# Designing a minibinder against glycine cleavage system H protein

The surface this binder covers on the bacterial glycine cleavage system H protein is made of short strands and their connecting loops. Lysine, arginine and glutamate side chains lie among small polar residues, exposed backbone and a few nonpolar groups. The binder, a 73-residue helical protein, meets it with its second and third helices and the loop before the second.

Target sequence: MSKANGCDLPEDLYYLIEKHVWARPDGDEVIIGLTDVAQNMAKTIISVSLKAAAKPIKRGRSLATVESGKWVGPVPCPVEGEVISVNERLMTSPGLLNSDPYGEGWVARVRPNDWSSDVTELVTGADGVGAYREFLDAEGIVCSD

Starting binder: NLSYSESAEIFYKLSEKMEEMLSEDPDIDYADVANELEDLAKEYVKEEGGTEDDLESILTKIFRLLMRRKRAQ

Computed backbone of the complex, before any changes:
């Protein structure tokens, strides 16, 4: 299932539900971004400030600050490791976070120190999307076009 | 929830810390500034008995100020 409450939630990603962050493993790295839920709640994103690459990062620390007219807040890293690269296109095309949150709207690549440990705090698959749906229901969150 | 004056005092303290960090290290990573401001905001809101909603509102304001400072460079 790829949708919950009108929001796209691919089953092949890992989620930190309360922070609305997704992670996609790719070799020894993990690609990280904001979910369709996050971008829908934020509305039009107008600016992004990115963390410098080649730096260590602790779980929960900011990979980026995202600004919309309604909200300004962090993209917290769901793992501990090293920031390998950041999506510099977001500085000139922040709307990619709105239009393609799971593709070209990616935020950062991080090499985790211990993915198997960090992944225990994330959800995935049909059960993970189900859990996300329950969270959206409890919070009254709905995506609209 | 915090009163207007309590929130304003916390915002003022955060803005002073932000300006201190930016002036002390012109090459500072703004993500590191944001992390420090979040830590302090959590501490200040807790000390005043504020809620998570108070924290989110205060962080939105201080992060918006931080983003303005970045753009002014």
């Amino acid at each position: 299932m790829s949708k919950a409450n009108g929001c796209d939630l691919p089953e092949d990603l890992y989620y930190l539900i309360e922070k609305h962050v997704w992670a996609r493993p790719d070799g020894d790295e993990v690609i990280i971004g904001l979910t369709d839920v996050a971008q829908n709640m934020a509305k039009t994103i107008i600016s992004v400030s990115l963390k410098a690459a080649a730096k260590p990062i602790k779980r929960g620390r900011s990979l980026a600050t995202v600004e919309s007219g309604k909200w300004v807040g962090p993209v917290p890293c769901p793992v501990e490791g090293e920031v390998i690269s950041v999506n510099e296109r977001l500085m000139t095309s922040p709307g990619l976070l709105n239009s393609d949150p799971y593709g070209e709207g990616w935020v950062a690549r991080v090499r985790p120190n211990d993915w198997s440990s960090d992944v225990t705090e994330l959800v995935t698959g049909a059960d993970g999307v189900g859990a996300y749906r329950e969270f959206l229901d409890a919070e009254g969150i709905v995506c609209s076009d | 929830n915090l009163s207007y004056s309590e929130s304003a005092e916390i915002f003022y303290k955060l803005s002073e810390k932000m300006e201190e960090m930016l002036s002390e290290d012109p090459d500072i990573d703004y993500a590191d500034v944001a992390n420090e401001l979040e830590d302090l905001a959590k501490e200040y809101v807790k000390e005043e008995g504020g809620t998570e909603d108070d924290l989110e509102s205060i962080l939105t304001k201080i992060f918006r100020l931080l983003m303005r400072r970045k753009r002014a460079q």

All structures and effects described here come from computational prediction, and no binding was measured. Each mutant is made from the best design so far, called the template, and compared with it. Changed residues always belong to the binder.

## Asp29 to Ala and Lys70 to Val

Asp29, in the loop, forms a salt bridge with target Lys51 and hydrogen-bonds to the backbone of target Ala52. Lys70, on helix 3, rests against target Ser49. Predicted affinity falls sharply, and the mutant has no reliable docked position. Neither new side chain can form hydrogen bonds, which may explain the loss, though their effects cannot be separated.

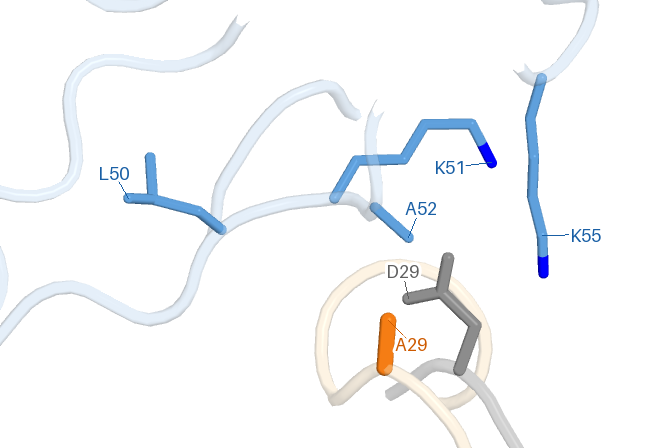
Asp29 to Ala near target Lys51, Ala52 and Lys55, with the old side chain gray, the new one orange and target residues blue. Each close-up shows one of several predicted models, with close polar atoms joined by dashes; the text counts only contacts that most of the models share.

## Asn35 to Gln, Phe63 to Tyr and Arg64 to Gln

Asn35, on helix 2, touches target Arg61 and hydrogen-bonds to the backbone of target Ser62. On helix 3, Phe63 covers target Val72 and Gly73, while Arg64 pairs with target Glu67, lies against Val72 and hydrogen-bonds to the backbone of Ser68 and Gly69.

The combination is predicted to be very damaging, leaving the binder's placement uncertain. Gln64 lacks arginine's charge and reach, but the other changes may contribute too.

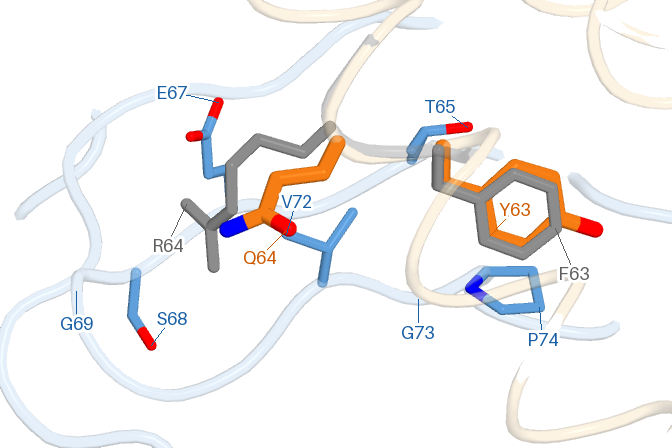
Arg64 to Gln and Phe63 to Tyr beside target Glu67, Val72 and Gly73.

## Asp39 to Glu and Leu59 to Tyr

Asp39, on helix 2, makes a salt bridge with target Arg61, and Leu59, on helix 3, has no consistent target contact. This mutant is far inferior by the score and yields no trustworthy complex. Glutamate keeps the charge, so the old contacts offer little explanation; the longer acid or the bulky tyrosine may simply fit badly.

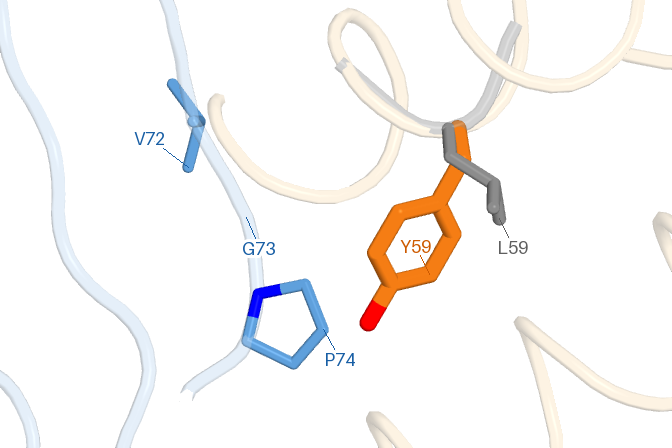
Leu59 to Tyr, overlaid on the template's pose, near target Val72, Gly73 and Pro74.

## Glu38 to Asp, Arg64 to Met and Met67 to Ala

Glu38, on helix 2, only grazes target Pro74, and Arg64 holds target Glu67 and the following backbone. Met67, on helix 3, spreads over target Ser47, Val48, Ser49, Thr65 and Glu67. Predicted affinity drops steeply, and no convincing pose remains. Removing arginine's polar tip and most of the neighboring methionine plausibly strips helix 3 of its grip.

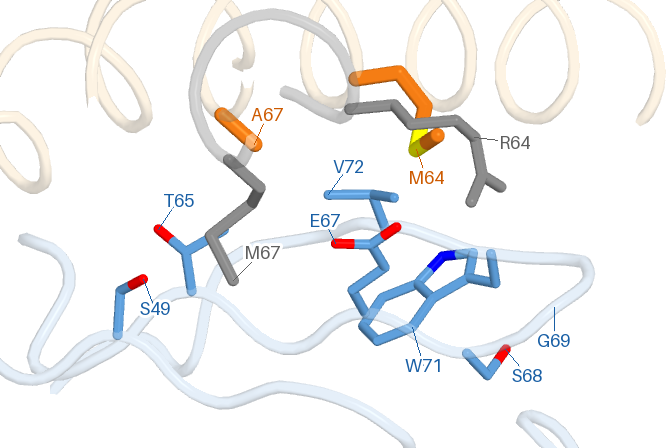
Arg64 to Met and Met67 to Ala opposite target Ser49, Thr65, Glu67 and Val72.

## Asp29 to Arg and Arg71 to His

Both original residues form salt bridges, Asp29 with target Lys51 and Arg71, on helix 3, with target Glu67. The pair is predicted to be highly damaging.

The binder docks differently, with Arg29 at target Ser47 and the Val48 backbone, and His71 against target Lys70. These new contacts do not make up for the original arrangement, which probably relied on matched charges.

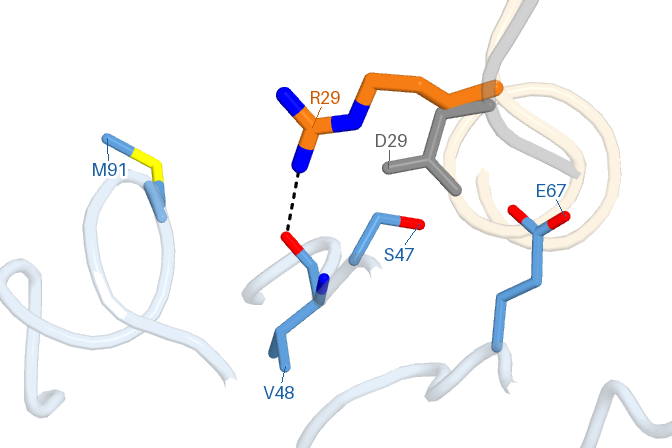
Asp29 to Arg, with the old binder overlaid on the new pose, near target Ser47, Val48 and Glu67.

## Asp32 to Tyr and Arg64 to Gln

Asp32, on helix 2, joins Asp29 in pairing with target Lys51, while Arg64 pairs with target Glu67. By the score the mutant is much inferior, and its docking is unresolved. Each helix gives up a charged partner for the target, so either change could be responsible.

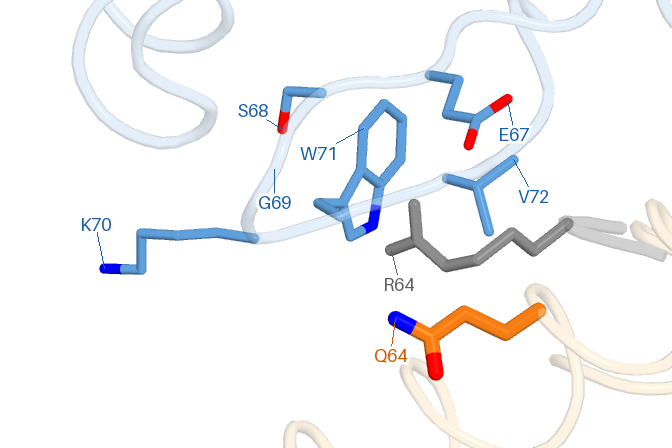
Arg64 to Gln beside target Glu67, Ser68 and Gly69.

## Asp29 to Tyr, Asp39 to Tyr and Arg64 to Leu

These residues form salt bridges with target Lys51, Arg61 and Glu67, respectively. Predicted affinity falls a long way, with no dependable model of the complex. Aromatic and aliphatic side chains seem poor substitutes opposite these charges, although individual blame cannot be assigned.

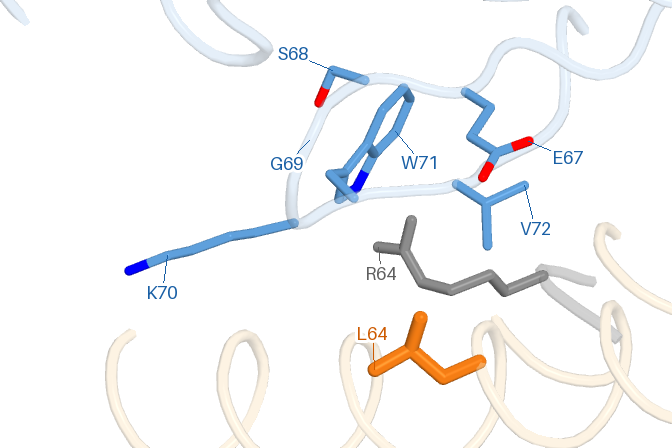
Arg64 to Leu near target Glu67, Gly69 and Val72.

## Asn35 to Asp

Asn35 lies against target Arg61 and hydrogen-bonds to the backbone of target Ser62. Predicted affinity rises, and this mutant becomes the template.

Asp35 keeps those contacts, packs against Ser62 and adds a hydrogen bond to its side chain. Nearby, binder Ala31 now touches Ser62, and Asp29 gains a salt bridge with target Lys55. Aspartate has nearly the shape of asparagine, so it probably preserves the fit while offering a stronger hydrogen-bond acceptor and a negative charge beside Arg61.

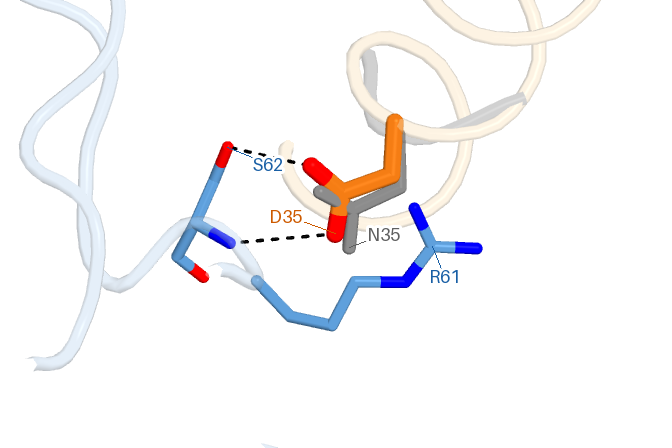
Asn35 to Asp next to target Arg61 and Ser62.

## Asp29 to Glu

In the new template, Asp29 bridges target Lys51 and Lys55 and bonds to the Ala52 backbone. Lengthening it is predicted to be damaging. Glu29 retains Lys51 and Ala52 but misses Lys55, and binder Ala31 loses touch with target Ser62. Charge alone seems insufficient, since the extra methylene apparently puts the carboxylate where it cannot serve both lysines.

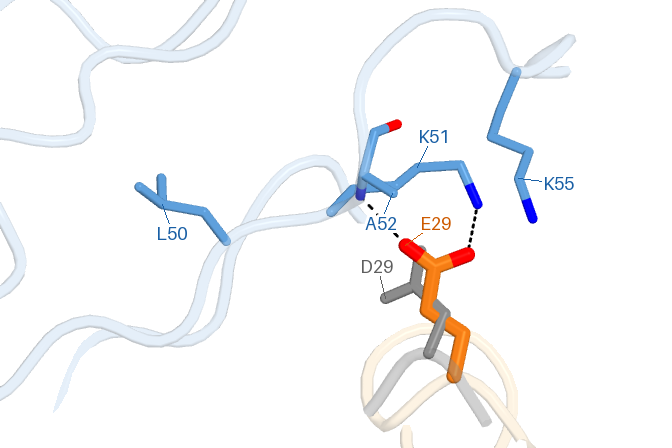
Asp29 to Glu among target Lys51, Ala52 and Lys55.

## Asp29 to Gln

The same aspartate, held by target Lys51, Lys55 and Ala52, now becomes a neutral amide. The result is inferior by the score. Gln29 touches Ala52 and keeps the backbone hydrogen bond, but the salt bridges go, as does the contact of binder Ala31 with target Ser62. Together with the glutamate mutant, this suggests that the site prefers a short acid.

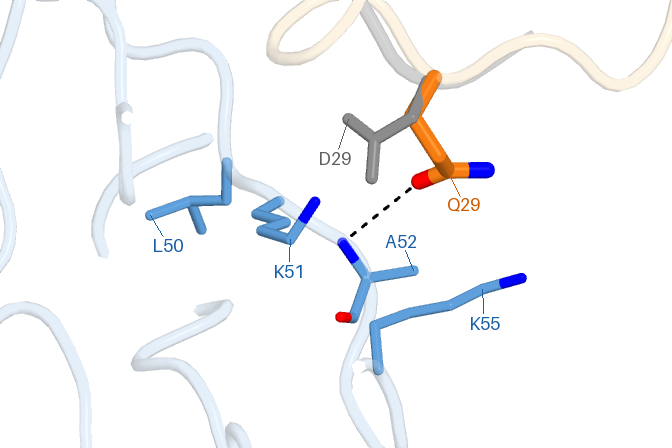
Asp29 to Gln facing target Lys51, Ala52 and Lys55.

## Met67 to Asn

Met67 lies across the target strands, from Ser47, Val48 and Ser49 to Thr65 and Glu67. This single change brings a large fall in predicted affinity.

Asn67 merely brushes target Ser49, Thr65, Glu67 and Val72, and binder Arg64 loses its hydrogen bond to the target Ser68 backbone. Although the patch contains polar residues, it seems to need a nonpolar side chain large enough to cover their carbon atoms. A short amide would give up water without finding good partners.

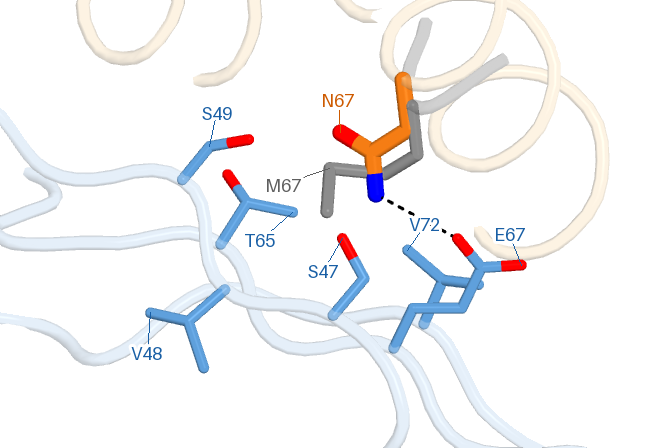
Met67 to Asn over target Ser49, Thr65, Glu67 and Val72.

## Asp35 to Phe, Arg64 to Glu and Arg71 to Glu

Asp35 engages target Arg61 and Ser62, and both arginines pair with target Glu67. These changes are predicted to be severely damaging, and the binder finds no credible placement. The likely causes are repulsion between the new glutamates and Glu67, and a phenyl ring that cannot replace the hydrogen bonds to Ser62.

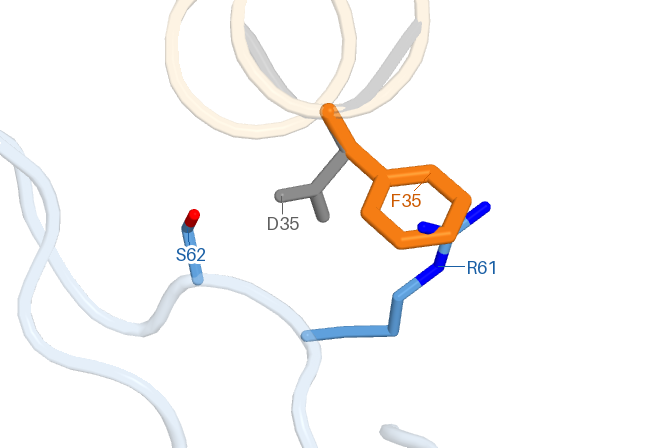
Asp35 to Phe, overlaid on the template's pose, beside target Arg61 and Ser62.

## Asp29 to Lys and Phe63 to Leu

Asp29 sits between target Lys51 and Lys55, while Phe63 covers target Val72 and Gly73. The mutant scores as far inferior and cannot be docked with confidence. A lysine facing the target's lysines is the natural suspect, but this pair says little about Leu63 alone.

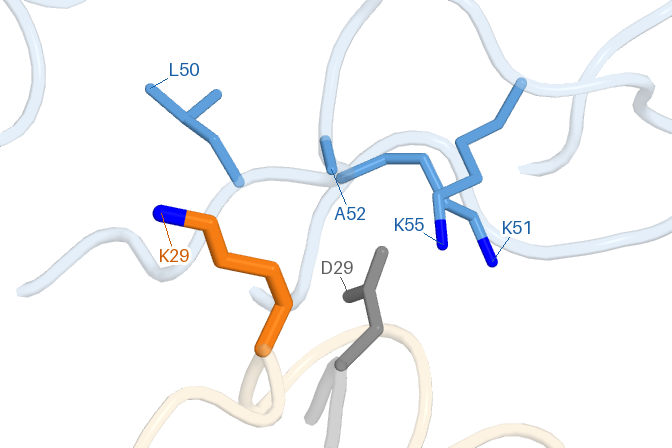
Asp29 to Lys near target Lys51 and Lys55.

## Tyr4 to Asn, Met67 to Leu and Arg69 to His

Tyr4, on helix 1, and Arg69, on helix 3, make no lasting target contact, whereas Met67 spans the target's Ser47 and Thr65 strands. The set is predicted to be advantageous, and all three changes enter the template.

Asn4 and His69 also stay clear of the target, and Leu67 covers a smaller area, on target Thr65 and Glu67. Binder Phe63 now reaches Thr65 and binder Lys70 hydrogen-bonds to target Ser49, although Ala31 leaves target Ser62. Helix 3 may be settling differently, but no single change can take the credit.

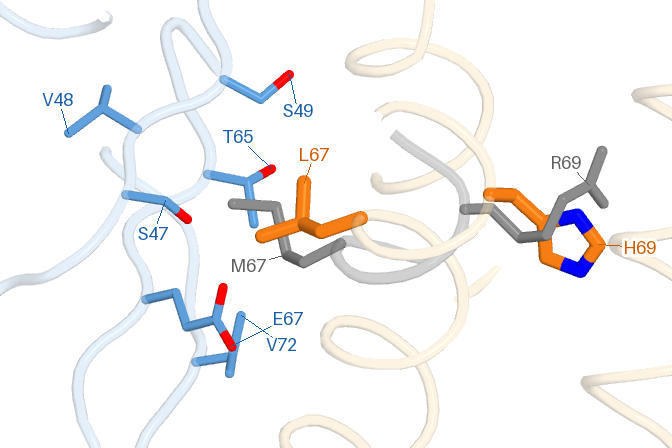
Met67 to Leu and Arg69 to His, with target Ser49, Thr65 and Glu67.

## Glu56 to Leu, Arg64 to Lys and Arg71 to Asn

Glu56, on helix 3, rests on target Trp71. Both arginines pair with target Glu67, and Arg64 also bonds to the Ser68 and Gly69 backbone. Predicted affinity falls heavily.

Leu56 and Asn71 have no stable contacts, and Lys64 only touches target Val72. Binder Thr60 and Phe63 lose their packing on target Val72 and Thr65, respectively. Lysine keeps the charge but not the polar contacts, suggesting that arginine's broad guanidinium group matters, though the other changes cloud the comparison.

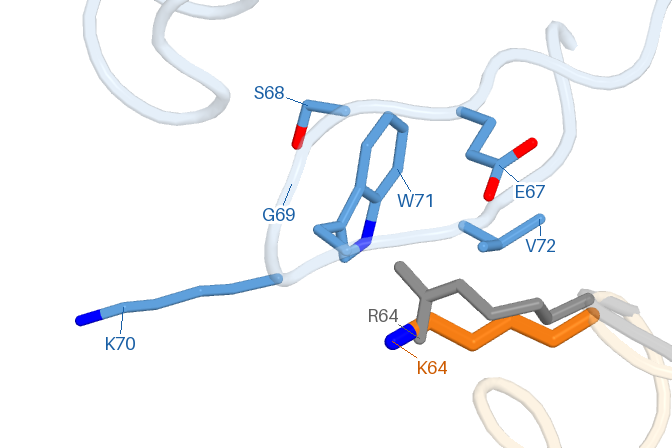
Arg64 to Lys beside target Glu67, Ser68, Gly69 and Val72.

## Glu38 to Ile and Phe63 to Leu

Glu38 has only a glancing contact with target Pro74, and Phe63 lies on target Thr65, Val72 and Gly73. This mutant is superior by the score, so both changes are carried forward.

Ile38 packs against Pro74, a sensible nonpolar match, and Leu63 keeps Thr65 and Val72 while releasing Gly73. Binder Thr60 gains a hydrogen bond to the Val72 backbone, and Arg64 now also packs against target Glu67. The smaller leucine may let helix 3 sit closer, but the benefit belongs to the pair. Leucine is evidently acceptable here, which further implicates Lys29 in the earlier Leu63 mutant.

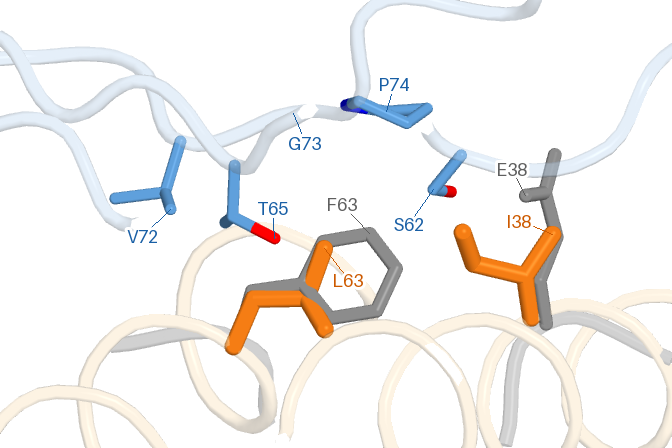
Phe63 to Leu and Glu38 to Ile against target Thr65, Val72 and Pro74.

## Arg64 to Tyr

Arg64 packs against target Glu67 and Val72, pairs with Glu67 and bonds to the Ser68 and Gly69 backbone. Even on its own, this change is predicted to be very damaging, and no well-defined complex emerges. A rigid, neutral ring presumably cannot reach both the acid and the backbone carbonyls. This is the most direct evidence for keeping the arginine.

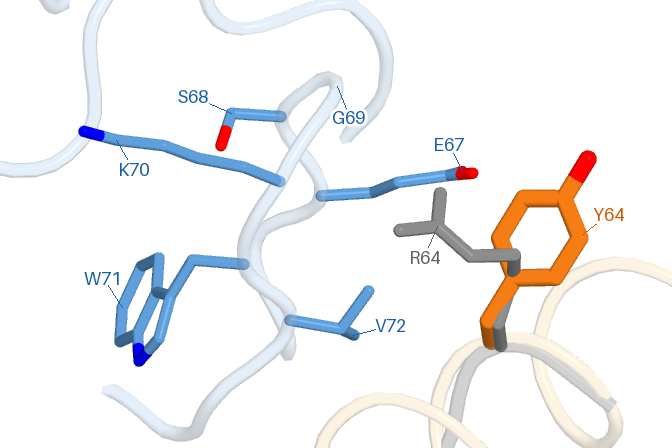
Arg64 to Tyr, overlaid on the template's pose, near target Glu67, Ser68 and Gly69.

## Ala31 to Phe, Leu63 to Phe and His69 to Arg

Ala31, on helix 2, touches target Lys51, Leu63 contacts target Thr65 and Val72, and His69 has no steady partner. Predicted affinity falls markedly.

Phe31 reaches target Ser49, Leu50, Lys51, Ser62 and Ala64, Phe63 lies on target Val72, Gly73 and Pro74, and Arg69 remains unengaged. However, binder Asp29 loses its packing on Lys51 and its bond to target Ala52, and Asp32 loses its salt bridge to Lys51. Since Phe63 and Arg69 both appear in earlier templates, the likeliest cause is the ring at position 31 displacing the neighboring acids.

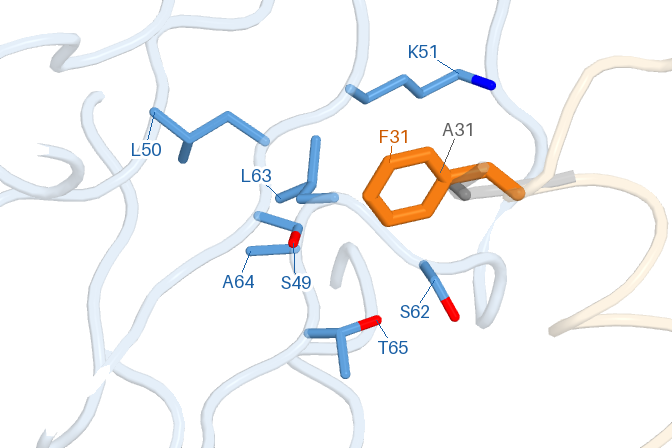
Ala31 to Phe among target Ser49, Leu50, Lys51, Ser62 and Ala64.

## Leu67 to Met

Leu67 rests on target Thr65 and Glu67. Restoring methionine is predicted to be tolerated, with essentially no difference, and the template keeps leucine.

Met67 again extends to target Ser47, Val48 and Ser49, and binder Lys70 packs on Ser49. In exchange, binder Leu63 loses target Thr65 and Arg71 loses a hydrogen bond to target Ser47. The gains and losses appear to cancel, so leucine itself may not explain the earlier improvement that included it.

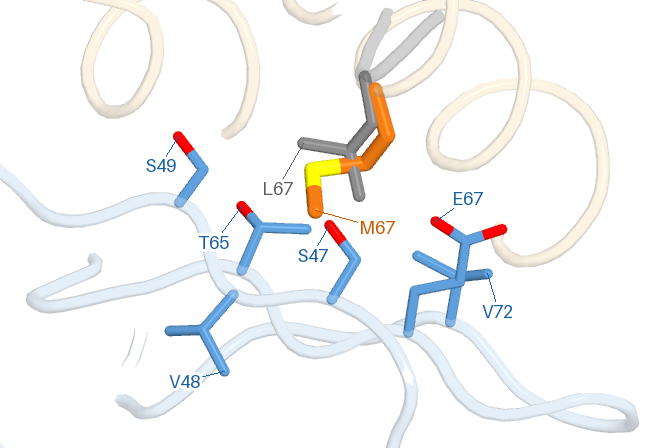
Leu67 to Met across target Ser47, Val48, Ser49, Thr65 and Glu67.

## The best design and what the target favors

The best design carries Tyr4 to Asn, Asn35 to Asp, Glu38 to Ile, Phe63 to Leu, Met67 to Leu and Arg69 to His. Its predicted affinity is far above that of the start, and its interface is modelled with confidence.

Final binder: NLSNSESAEIFYKLSEKMEEMLSEDPDIDYADVADELIDLAKEYVKEEGGTEDDLESILTKILRLLLRHKRAQ

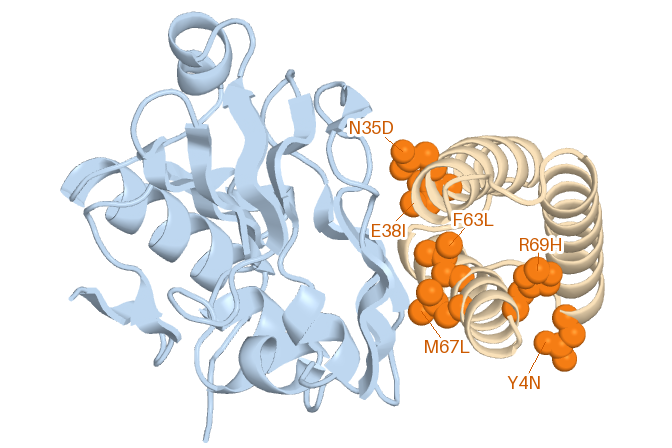
The whole final complex, with the target pale blue, the binder pale orange and side chains that differ from the start as orange spheres.

The predictions favor an acidic face on the binder's loop and helix 2. Asp29 and Asp32 meet target Lys51 and Lys55, Asp35 and Asp39 pair with target Arg61, and Asp35 also hydrogen-bonds to target Ser62. Single changes support aspartate at positions 29 and 35, while the evidence for 32 and 39, and for keeping 31 small, comes from combined changes.

On helix 3, they favor arginine at 64 for target Glu67 and the adjoining backbone, probably helped by Arg71. Nonpolar packing comes from leucine or methionine at 67, Leu63 on target Thr65 and Val72, and Ile38 from helix 2 on target Pro74. Glu56 and Thr60 rest on target Trp71, and binder Lys70 bonds to target Ser49.

The predictions argue against longer, neutral or positive side chains at 29, a short polar one at 67, bulk at 31 and replacing Arg64. Broader contact helps little if it disturbs the charge pairs and backbone hydrogen bonds that appear to position the binder.